Substitutions in a minibinder against a ubiquitin-like domain-containing protein

The target is a ubiquitin-like domain-containing protein from Didymodactylos carnosus, or possibly one domain of it.

Target sequence: MALVDTAVYFDYSIKMIQLRPSDKLFDIENTLKNDLEVDMNVHHIQFFDNRVGKYVNLDENYFNGANELLLWSKNAIIELQVVSQQEQQQQQQGIDIIF

Starting binder sequence: SEEEDEELTEEEKELRKKFIKYRRKLIKVTKKLKEEGGEDEELKEEKTELQRKIADILAEISPEMQKKFLDDNKKIKKELQ

This is the structural model for those sequences.
Amino acid sequence: MALVDTAVYFDYSIKMIQLRPSDKLFDIENTLKNDLEVDMNVHHIQFFDNRVGKYVNLDENYFNGANELLLWSKNAIIELQVVSQQEQQQQQQGIDIIF
Amino acid sequence: SEEEDEELTEEEKELRKKFIKYRRKLIKVTKKLKEEGGEDEELKEEKTELQRKIADILAEISPEMQKKFLDDNKKIKKELQ
């Protein structure tokens, strides 16, 4: 099966990587760690899901392979962004406290 | 050697102009979000839309052109810092 082109937005950079259709979260994390030197202890991955029109956090239960991420992408490119844990904490001011 | 610009079609030249424009805007929006703690929802939406526009361009061009466009990305980032 053809490899899947993937744009990764990390810091102020854009990088292109290729994923296998069967890649799961751990495979994607290993690719980011090995190819882009992302420290996955202090970062997490968000995926632009065209079905909902926004970036969503990826976890192992979200998808069963990169082929599904591609189906949920707008074009023939998966869009990922890498977010630091520090950025996530700064965003917590918008946490809704609903009763 | 021939100039690399002579290898681009008119369509590719227009895509490159858009890529540079969106990349510059993306850097500015990302920087502003970091400075403001990432809370401005309009800036977050603008960042996401710029990322999508960049990805649309990358999907339309060859891997060789992707590399060429992304090499310019490093230069643009340096100029905006």
């Amino acid at each position: 099966m053809a490899l899947v082109d993937t744009a990764v937005y990390f810091d102020y950079s854009i990088k292109m990587i290729q994923l296998r259709p069967s890649d799961k979260l751990f495979d994607i994390e290993n690719t980011l760690k090995n190819d882009l030197e992302v420290d996955m202890n202090v970062h997490h991955i968000q995926f632009f899901d065209n079905r909902v029109g926004k970036y969503v956090n990826l976890d192992e239960n979200y998808f069963n392979g990169a082929n599904e991420l591609l189906l949920w992408s707008k074009n023939a490119i998966i869009e990922l962004q890498v977010v630091s844990q520090q950025e996530q904490q700064q965003q917590q001011q918008g946490i809704d406290i609903i009763f | 050697s021939e100039e690399e610009d002579e290898e681009l079609t008119e369509e590719e030249k227009e895509l490159r102009k858009k890529f540079i424009k969106y990349r510059r805007k993306l850097i500015k929006v990302t920087k502003k979000l970091k400075e403001e703690g990432g809370e401005d929802e309009e800036l977050k939406e603008e960042k996401t839309e710029l990322q999508r526009k960049i990805a649309d361009i990358l999907a339309e061009i060859s891997p060789e052109m992707q590399k060429k466009f992304l090499d310019d990305n490093k230069k643009i980032k340096k100029e905006l810092q």

Every complex described here is a computed model, and every outcome is predicted from such models rather than measured.

Trial 1. The starting binder receives p.Lys34Met and p.Ile54Lys. Lys34, in helix 2, forms salt bridges with target Asp11 and Glu87, while Ile54, in helix 3, rests against target Ile14. Predicted affinity stays about level, and the starting binder remains the working design. The binder shifts on the target: Met34 meets target Ile97, and Lys54 hydrogen bonds to target Tyr9 and pairs with Glu79. The original salt bridges disappear, as do backbone hydrogen bonds involving binder Arg23 and Gln51, so gains and losses may roughly cancel.

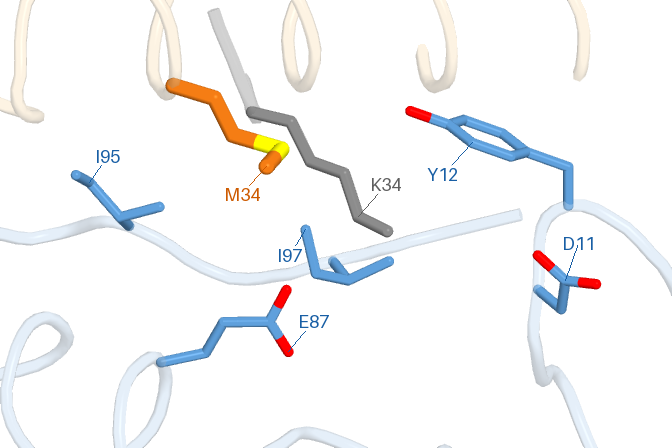
The site of p.Lys34Met, with the old side chain gray, the new one orange, and target Asp11, Tyr12, Glu87, Ile95 and Ile97 blue. Each close-up shows one of several predicted models, with close polar atoms joined by dashes; only those that persist from model to model count as bonds in the text.

Trial 2. The substitutions are p.Lys34Tyr and p.Glu39Thr. Binder Lys34 pairs with target Asp11 and Glu87, and the loop residue Glu39 only grazes target Gln90 and Gln93. The variant ranks far lower and is set aside. It cannot be placed reliably on the target, so its contacts are unknown. Removing the lysine's charge seems an incomplete explanation, since the variant with methionine there holds level. The bulky tyrosine, the altered loop or both could be responsible.

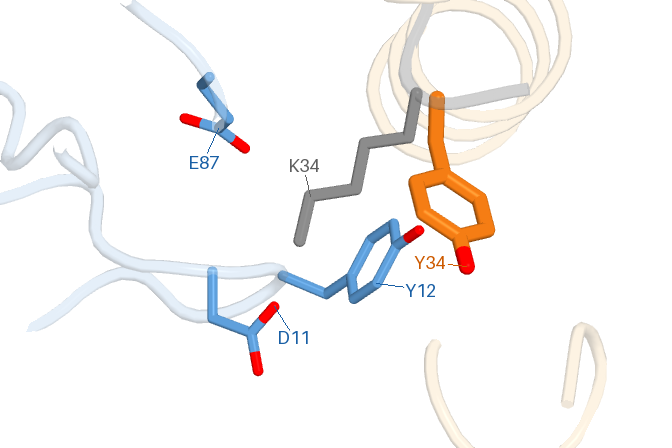
The p.Lys34Tyr substitution overlaid on the earlier design's position, beside target Asp11, Tyr12 and Glu87.

Trial 3. A single substitution, p.Ala55Thr, changes a helix 3 residue whose methyl group lies against target Glu79. Predicted affinity rises sharply, and the variant becomes the working design. Thr55 hydrogen bonds to target Tyr9 through both side-chain and backbone interactions, and it touches target Ile77 as well as Glu79. Nearby, binder Arg52 gains a salt bridge to Glu79 and Ile54 reaches Tyr9, although Gln51 loses its packing against target Tyr55. Threonine probably suits this site because it offers a hydroxyl to the tyrosine and a methyl group to the neighboring strand while adding little bulk.

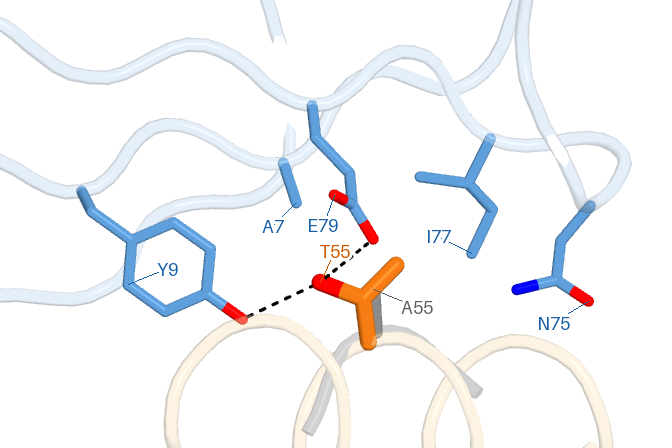
Binder p.Ala55Thr among target Ala7, Tyr9, Asn75, Ile77 and Glu79.

Trial 4. Here p.Thr55Ile is combined with p.Lys77Arg. Binder Thr55 bonds to target Tyr9 and touches Ile77 and Glu79, while binder Lys77, in a loop, leans on target Tyr12. The pair is expected to hurt greatly and is not kept. Ile55 touches the same neighbors but makes no hydrogen bonds to Tyr9, and Arg77 finds no lasting partner. Binder Lys34 also loses its salt bridge to target Asp11, and Gln51 its bond to target Tyr55. The missing hydroxyl is a plausible cause, though this trial cannot separate the substitutions.

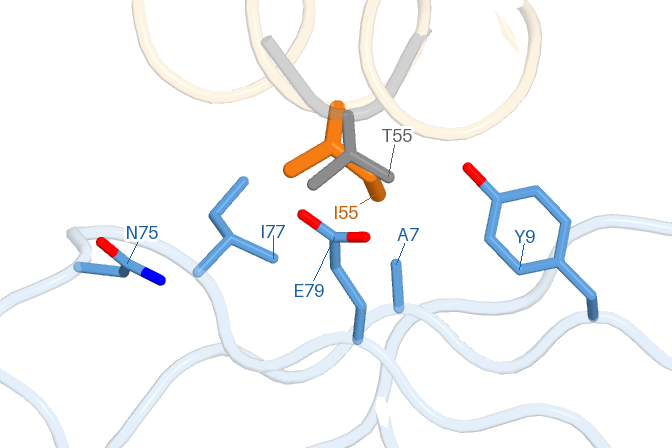
Binder p.Thr55Ile with target Ala7, Tyr9, Asn75, Ile77 and Glu79.

Trial 5. The substitution p.Asn73Gln lengthens a binder loop residue that just brushes target Ile14. The ranking is essentially unchanged, so Asn73 stays. Gln73 reaches the backbone of Ile14 and forms a hydrogen bond, while binder Arg52 loses its salt bridge to target Glu79. The two changes may offset each other, or a bond made from a flexible loop may simply be worth little.

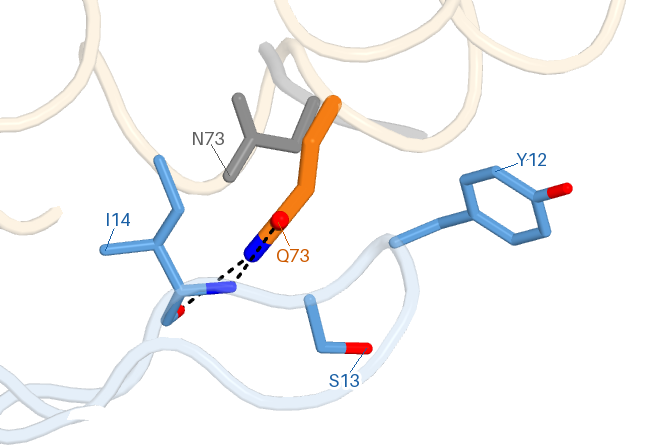
Binder p.Asn73Gln next to target Tyr12, Ser13 and Ile14.

Trial 6. With p.Lys74Glu, the charge is reversed at a binder loop position that has no consistent contact with the target. Predicted affinity holds steady, and the working design keeps its lysine. The glutamate likewise engages nothing, which suggests that this side chain is mostly surrounded by solvent and can carry either charge.

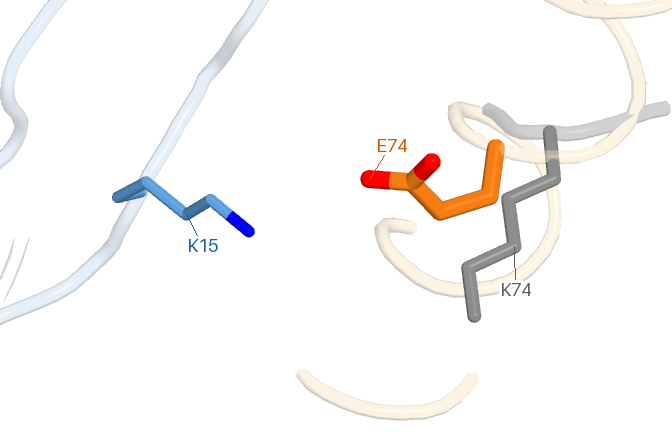
Binder p.Lys74Glu shown with target Lys15.

Trial 7. The substitution p.Glu39Pro replaces the binder loop glutamate that lightly touches target Gln90. It is expected neither to help nor to hurt, and it is not adopted. Proline makes the same marginal contact. The loop apparently tolerates both the loss of charge and a more restricted backbone, which hints, without proving it, that Tyr34 is the more damaging change in trial 2.

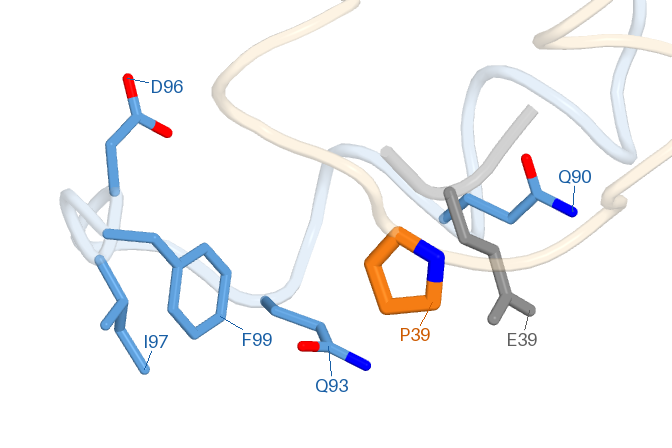
Binder p.Glu39Pro with target Gln90, Gln93, Asp96, Ile97 and Phe99.

Trial 8. Two helix 3 residues change, through p.Gln51Met and p.Thr55Ile. Gln51 lies against target Tyr9, shares a backbone hydrogen bond with it, and bonds to target Tyr55 and Gln81. Thr55 also bonds to Tyr9 and touches target Ile77 and Glu79. Predicted affinity falls steeply, and both substitutions are dropped. Met51 contacts target Tyr9 and Ile14, and Ile55 contacts Ile77 and Glu79, but neither retains a hydrogen bond to the target. Binder Thr30 picks up a bond to Tyr9, while Lys34 lets go of target Asp11 and Tyr12. Nonpolar contact appears to be a poor replacement for this polar network, although the methionine's share of the loss is unknown.

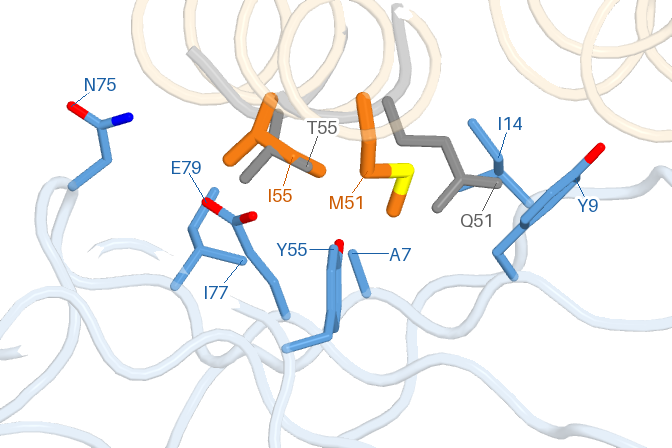
Binder p.Gln51Met and p.Thr55Ile amid target residues including Tyr9, Ile14, Tyr55, Ile77 and Glu79.

Trial 9. This trial joins p.Arg52Ile in helix 3 with p.Leu70Phe in helix 4. Arg52 lies along target Phe48 and forms a salt bridge with Glu79, while sitting against the similarly charged target Lys74. Leu70 touches target Ile14 and Met16. The variant ranks lower and is not carried forward. Ile52 still meets Phe48 and Lys74, and Phe70 keeps the leucine's partners, but the salt bridge is gone, along with the backbone bond between binder Thr55 and target Tyr9. These losses may outweigh any relief of charge repulsion, though the larger ring at position 70 could also contribute.

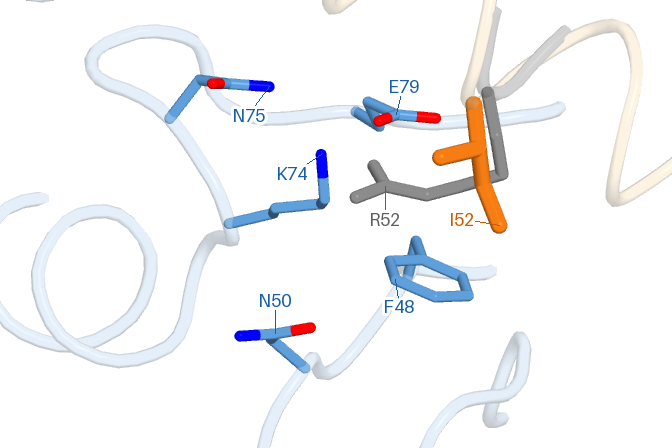
Binder p.Arg52Ile with target Phe48, Asn50, Lys74, Asn75 and Glu79.

Trial 10. Now p.Thr55Ile is made alone, at the helix 3 residue that bonds to target Tyr9 and touches Ile77 and Glu79. The result is a large fall in predicted affinity, and Thr55 is retained. Isoleucine touches all the same partners without hydrogen bonding, and binder Ile54 and Ala59 lose contact with target Tyr9 and Ile77, respectively. Both side chains branch at the beta carbon, so the likely cause is the exchange of a hydroxyl for a larger, nonpolar ethyl group. This substitution alone could account for the outcomes of trials 4 and 8.

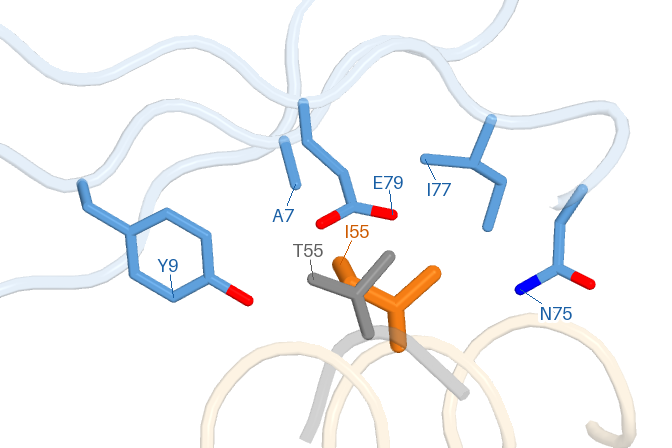
A close view of p.Thr55Ile and target Ala7, Tyr9, Asn75, Ile77 and Glu79.

Trial 11. The binder receives p.Lys28Arg in helix 2 and p.Glu60Lys in helix 3. Neither original residue has a persistent partner on the target. Together the substitutions are expected to help, and both join Thr55 in the working design. The contacts do not explain the gain: neither new side chain steadily engages the target, and binder Ala59 loses touch with target Ile77. A more positive binder might suit this acidic target at long range, or the helices might be better stabilized, but neither substitution can be credited alone.

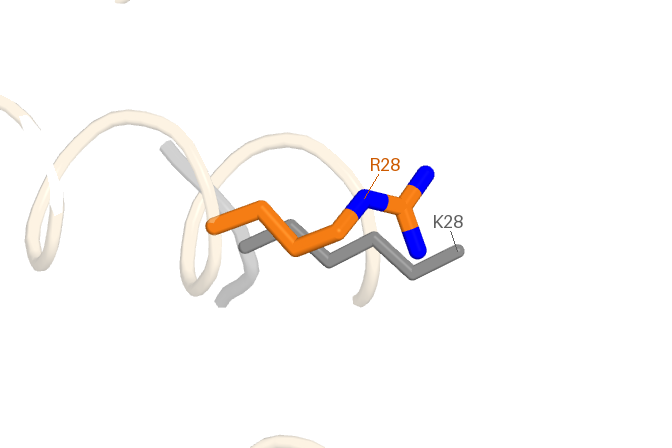
Binder p.Lys28Arg, with no target residue near enough to be drawn.

Trial 12. The substitutions are p.Thr30Ile and p.Asp40Ser. Thr30, in helix 2, sits against target Tyr12, whereas the loop residue Asp40 makes no regular contact. The variant ranks about level with the working design, which stays as it is. Ile30 keeps the contact with Tyr12, binder Lys34 loses its own contact with that residue, and binder Lys47 gains a hydrogen bond to target Gln81. Unlike Thr55, Thr30 supplies only packing in the working design, which may be why isoleucine is tolerated here.

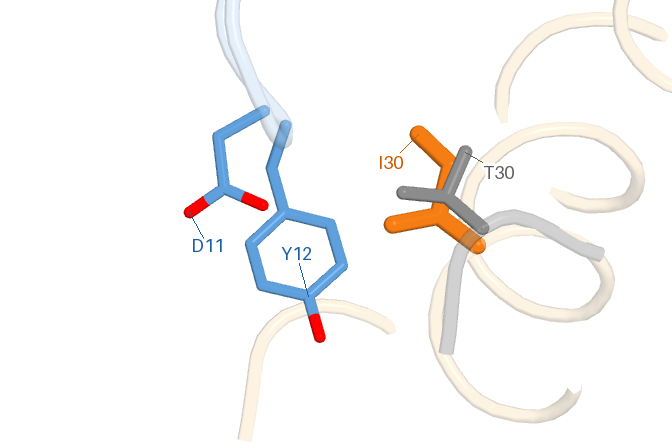
Binder p.Thr30Ile beside target Asp11 and Tyr12.

Trial 13. In helix 3, p.Gln51Arg replaces the glutamine that engages target Tyr9 and hydrogen bonds to target Tyr55 and Gln81. Predicted affinity falls, so Gln51 remains. Arginine preserves the interactions with Tyr9 and Gln81 but not the bond to Tyr55. Binder Arg52 also loses a bond to target Asn50, although Thr55 gains one to target Glu79 and Ala59 regains target Ile77. A glutamine amide can both donate and accept hydrogen bonds, and the longer arginine side chain, which only donates, probably matches these partners less well.

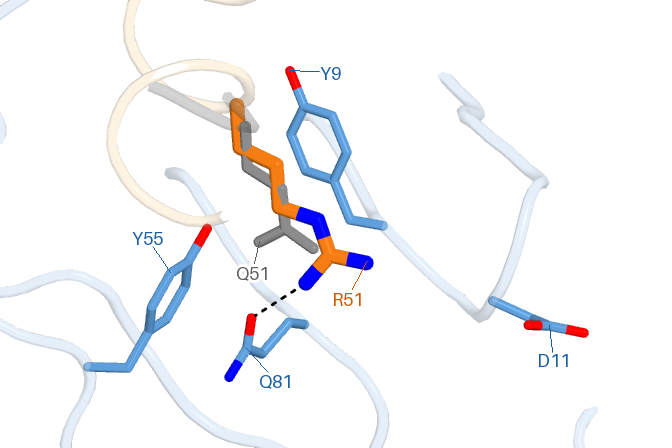
Binder p.Gln51Arg with target Tyr9, Asp11, Tyr55 and Gln81.

Trial 14. The substitution p.Glu41Phe puts an aromatic ring at a helix 3 position that has no stable contact with the target. No appreciable change in affinity is predicted, and the glutamate is kept. Phe41 does not settle against the target either, so its added hydrophobic surface presumably contributes nothing to the interface.

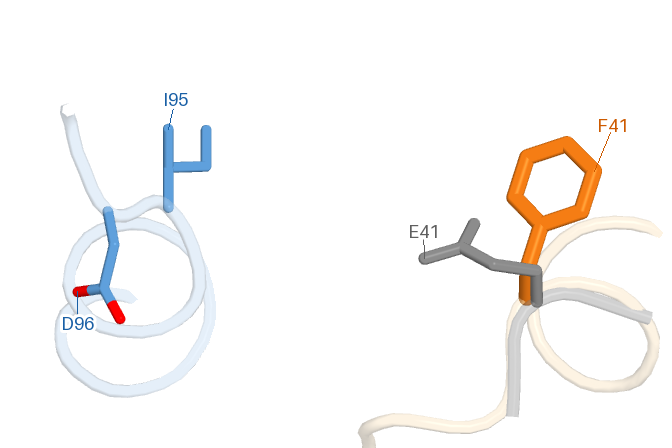
Binder p.Glu41Phe shown with target Ile95 and Asp96.

Trial 15. Here p.Arg23Met in helix 2 accompanies p.Ala59Ile in helix 3. Arg23 lies against target Ile14, and Ala59 against target Asn75. The combination ranks much lower and is discarded. Met23 still touches Ile14, and Ile59 reaches target Ile77 as well as Asn75. Binder Lys77 gains contacts with target Tyr12 and Ser13, but Lys34 parts from Tyr12 and Ile54 from Ile14. A bulky branched residue in place of alanine may nudge helix 3 out of its seat, though its effect is not isolated from that of Met23.

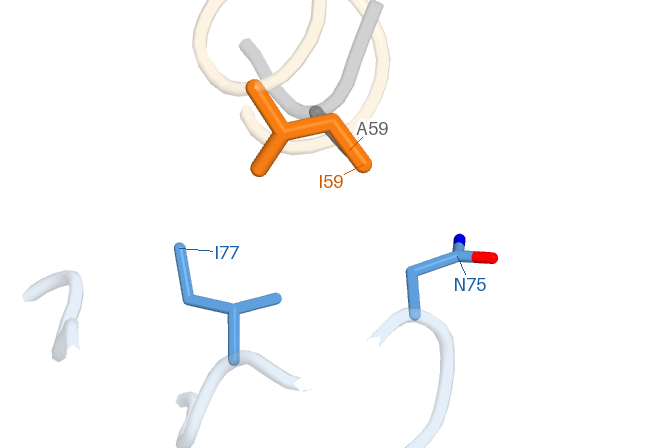
Binder p.Ala59Ile next to target Asn75 and Ile77.

Trial 16. In this variant p.Arg23Met is paired with p.Thr48Ile. Binder Arg23 touches target Ile14, and binder Thr48, in helix 3, rests on the aromatic target residues Phe48 and Tyr55. The pair is expected to hurt, and the working design is unchanged. Both new side chains keep the old partners. Binder Leu58 and Lys77 gain contacts with target Met16 and Tyr12, respectively, while binder Lys74 comes close to the like charge of target Lys15. The contacts give no clear cause. Met23 is common to this trial and the previous one, so the arginine may matter, but it is never replaced alone.

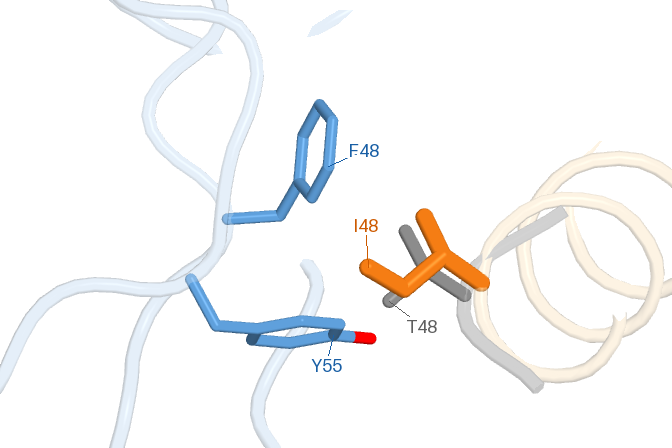
Binder p.Thr48Ile with target Phe48 and Tyr55.

Trial 17. Two phenylalanines enter through p.Ile54Phe and p.Leu80Phe. Ile54, in helix 3, contacts target Tyr9 and Ile14, and the loop residue Leu80 skims target Tyr12. Predicted affinity drops, and neither substitution is kept. Phe54 has the same partners as the isoleucine, and Phe80 sits more fully on Tyr12, but binder Arg23 loses contact with Ile14. The ring at position 54 may crowd its neighbors around Ile14, although an effect of Phe80 cannot be excluded.

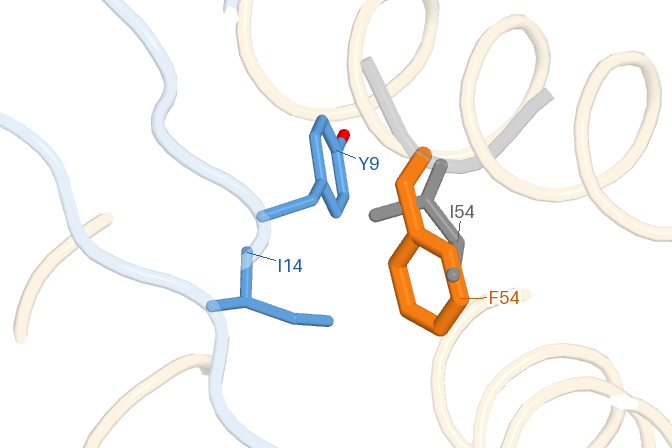
Binder p.Ile54Phe beside target Tyr9 and Ile14.

Trial 18. The substitution p.Gln51Tyr alters the helix 3 residue that links target Tyr9, Tyr55 and Gln81. The variant ranks far lower, and the working design keeps its glutamine. Modeling yields no dependable arrangement of the complex, so new contacts cannot be assigned. A rigid aromatic ring probably cannot reproduce the amide's hydrogen bonding geometry in this space, in keeping with the smaller predicted loss for the flexible arginine.

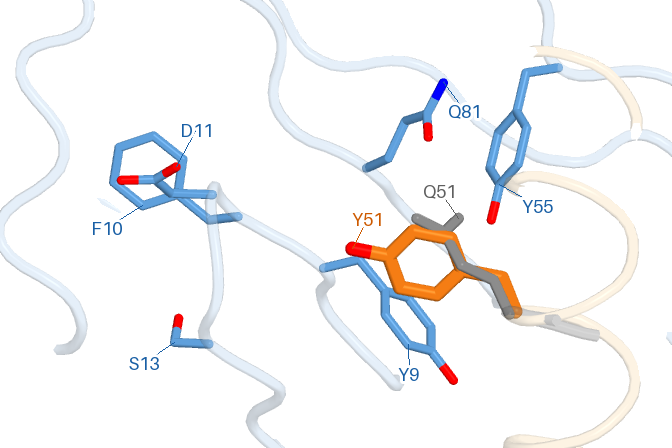
The p.Gln51Tyr substitution overlaid on the earlier design's position, with target residues including Tyr9, Tyr55 and Gln81.

The best design overall is the one from trial 11, which carries p.Lys28Arg, p.Ala55Thr and p.Glu60Lys. It ranks far higher than the starting binder, and its interface is predicted with confidence.

Final binder sequence: SEEEDEELTEEEKELRKKFIKYRRKLIRVTKKLKEEGGEDEELKEEKTELQRKITDILAKISPEMQKKFLDDNKKIKKELQ

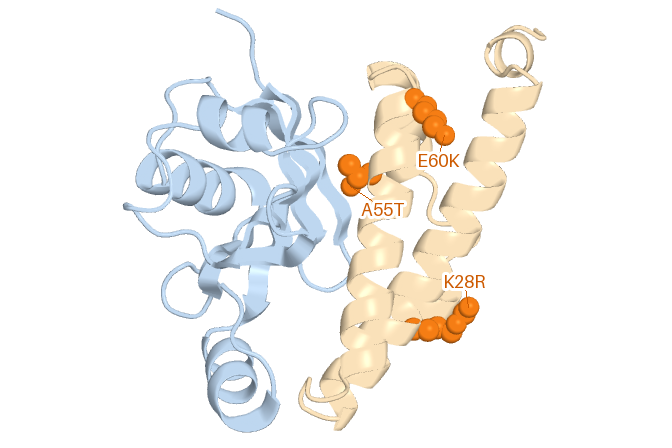
The whole final complex, with the target pale blue, the binder pale orange and the side chains that differ from the start as orange spheres.

The predictions favor a binder that lays helix 3 across the target's strands and surrounds target Tyr9 with well-fitted polar groups. The clearest preferences, each supported by single substitutions, are at binder positions 55 and 51. Position 55 favors threonine, whose small, hydroxyl-bearing side chain bonds to Tyr9, over both alanine and isoleucine. Position 51 favors glutamine, which bonds to target Tyr55 and Gln81, over arginine and especially tyrosine.

The evidence around this center comes from paired substitutions and is less certain. It favors keeping binder Arg52 opposite target Glu79, Ile54 against target Tyr9 and Ile14, Thr48 on target Phe48 and Tyr55, a small Ala59 beside target Asn75, and Arg23 next to target Ile14. In the final model, helix 2 also cradles target Tyr12, binder Lys34 pairs with target Asp11, and binder Leu70 covers target Ile14 and Met16. Away from the interface, Arg28 and Lys60 are favored as a pair, while single changes at binder positions 39, 41, 73 and 74 make little difference. Above all, the predictions disfavor trading the central hydrogen bonds for hydrophobic bulk, and they give no support to enlarging nonpolar side chains that already fit into bulkier nonpolar ones.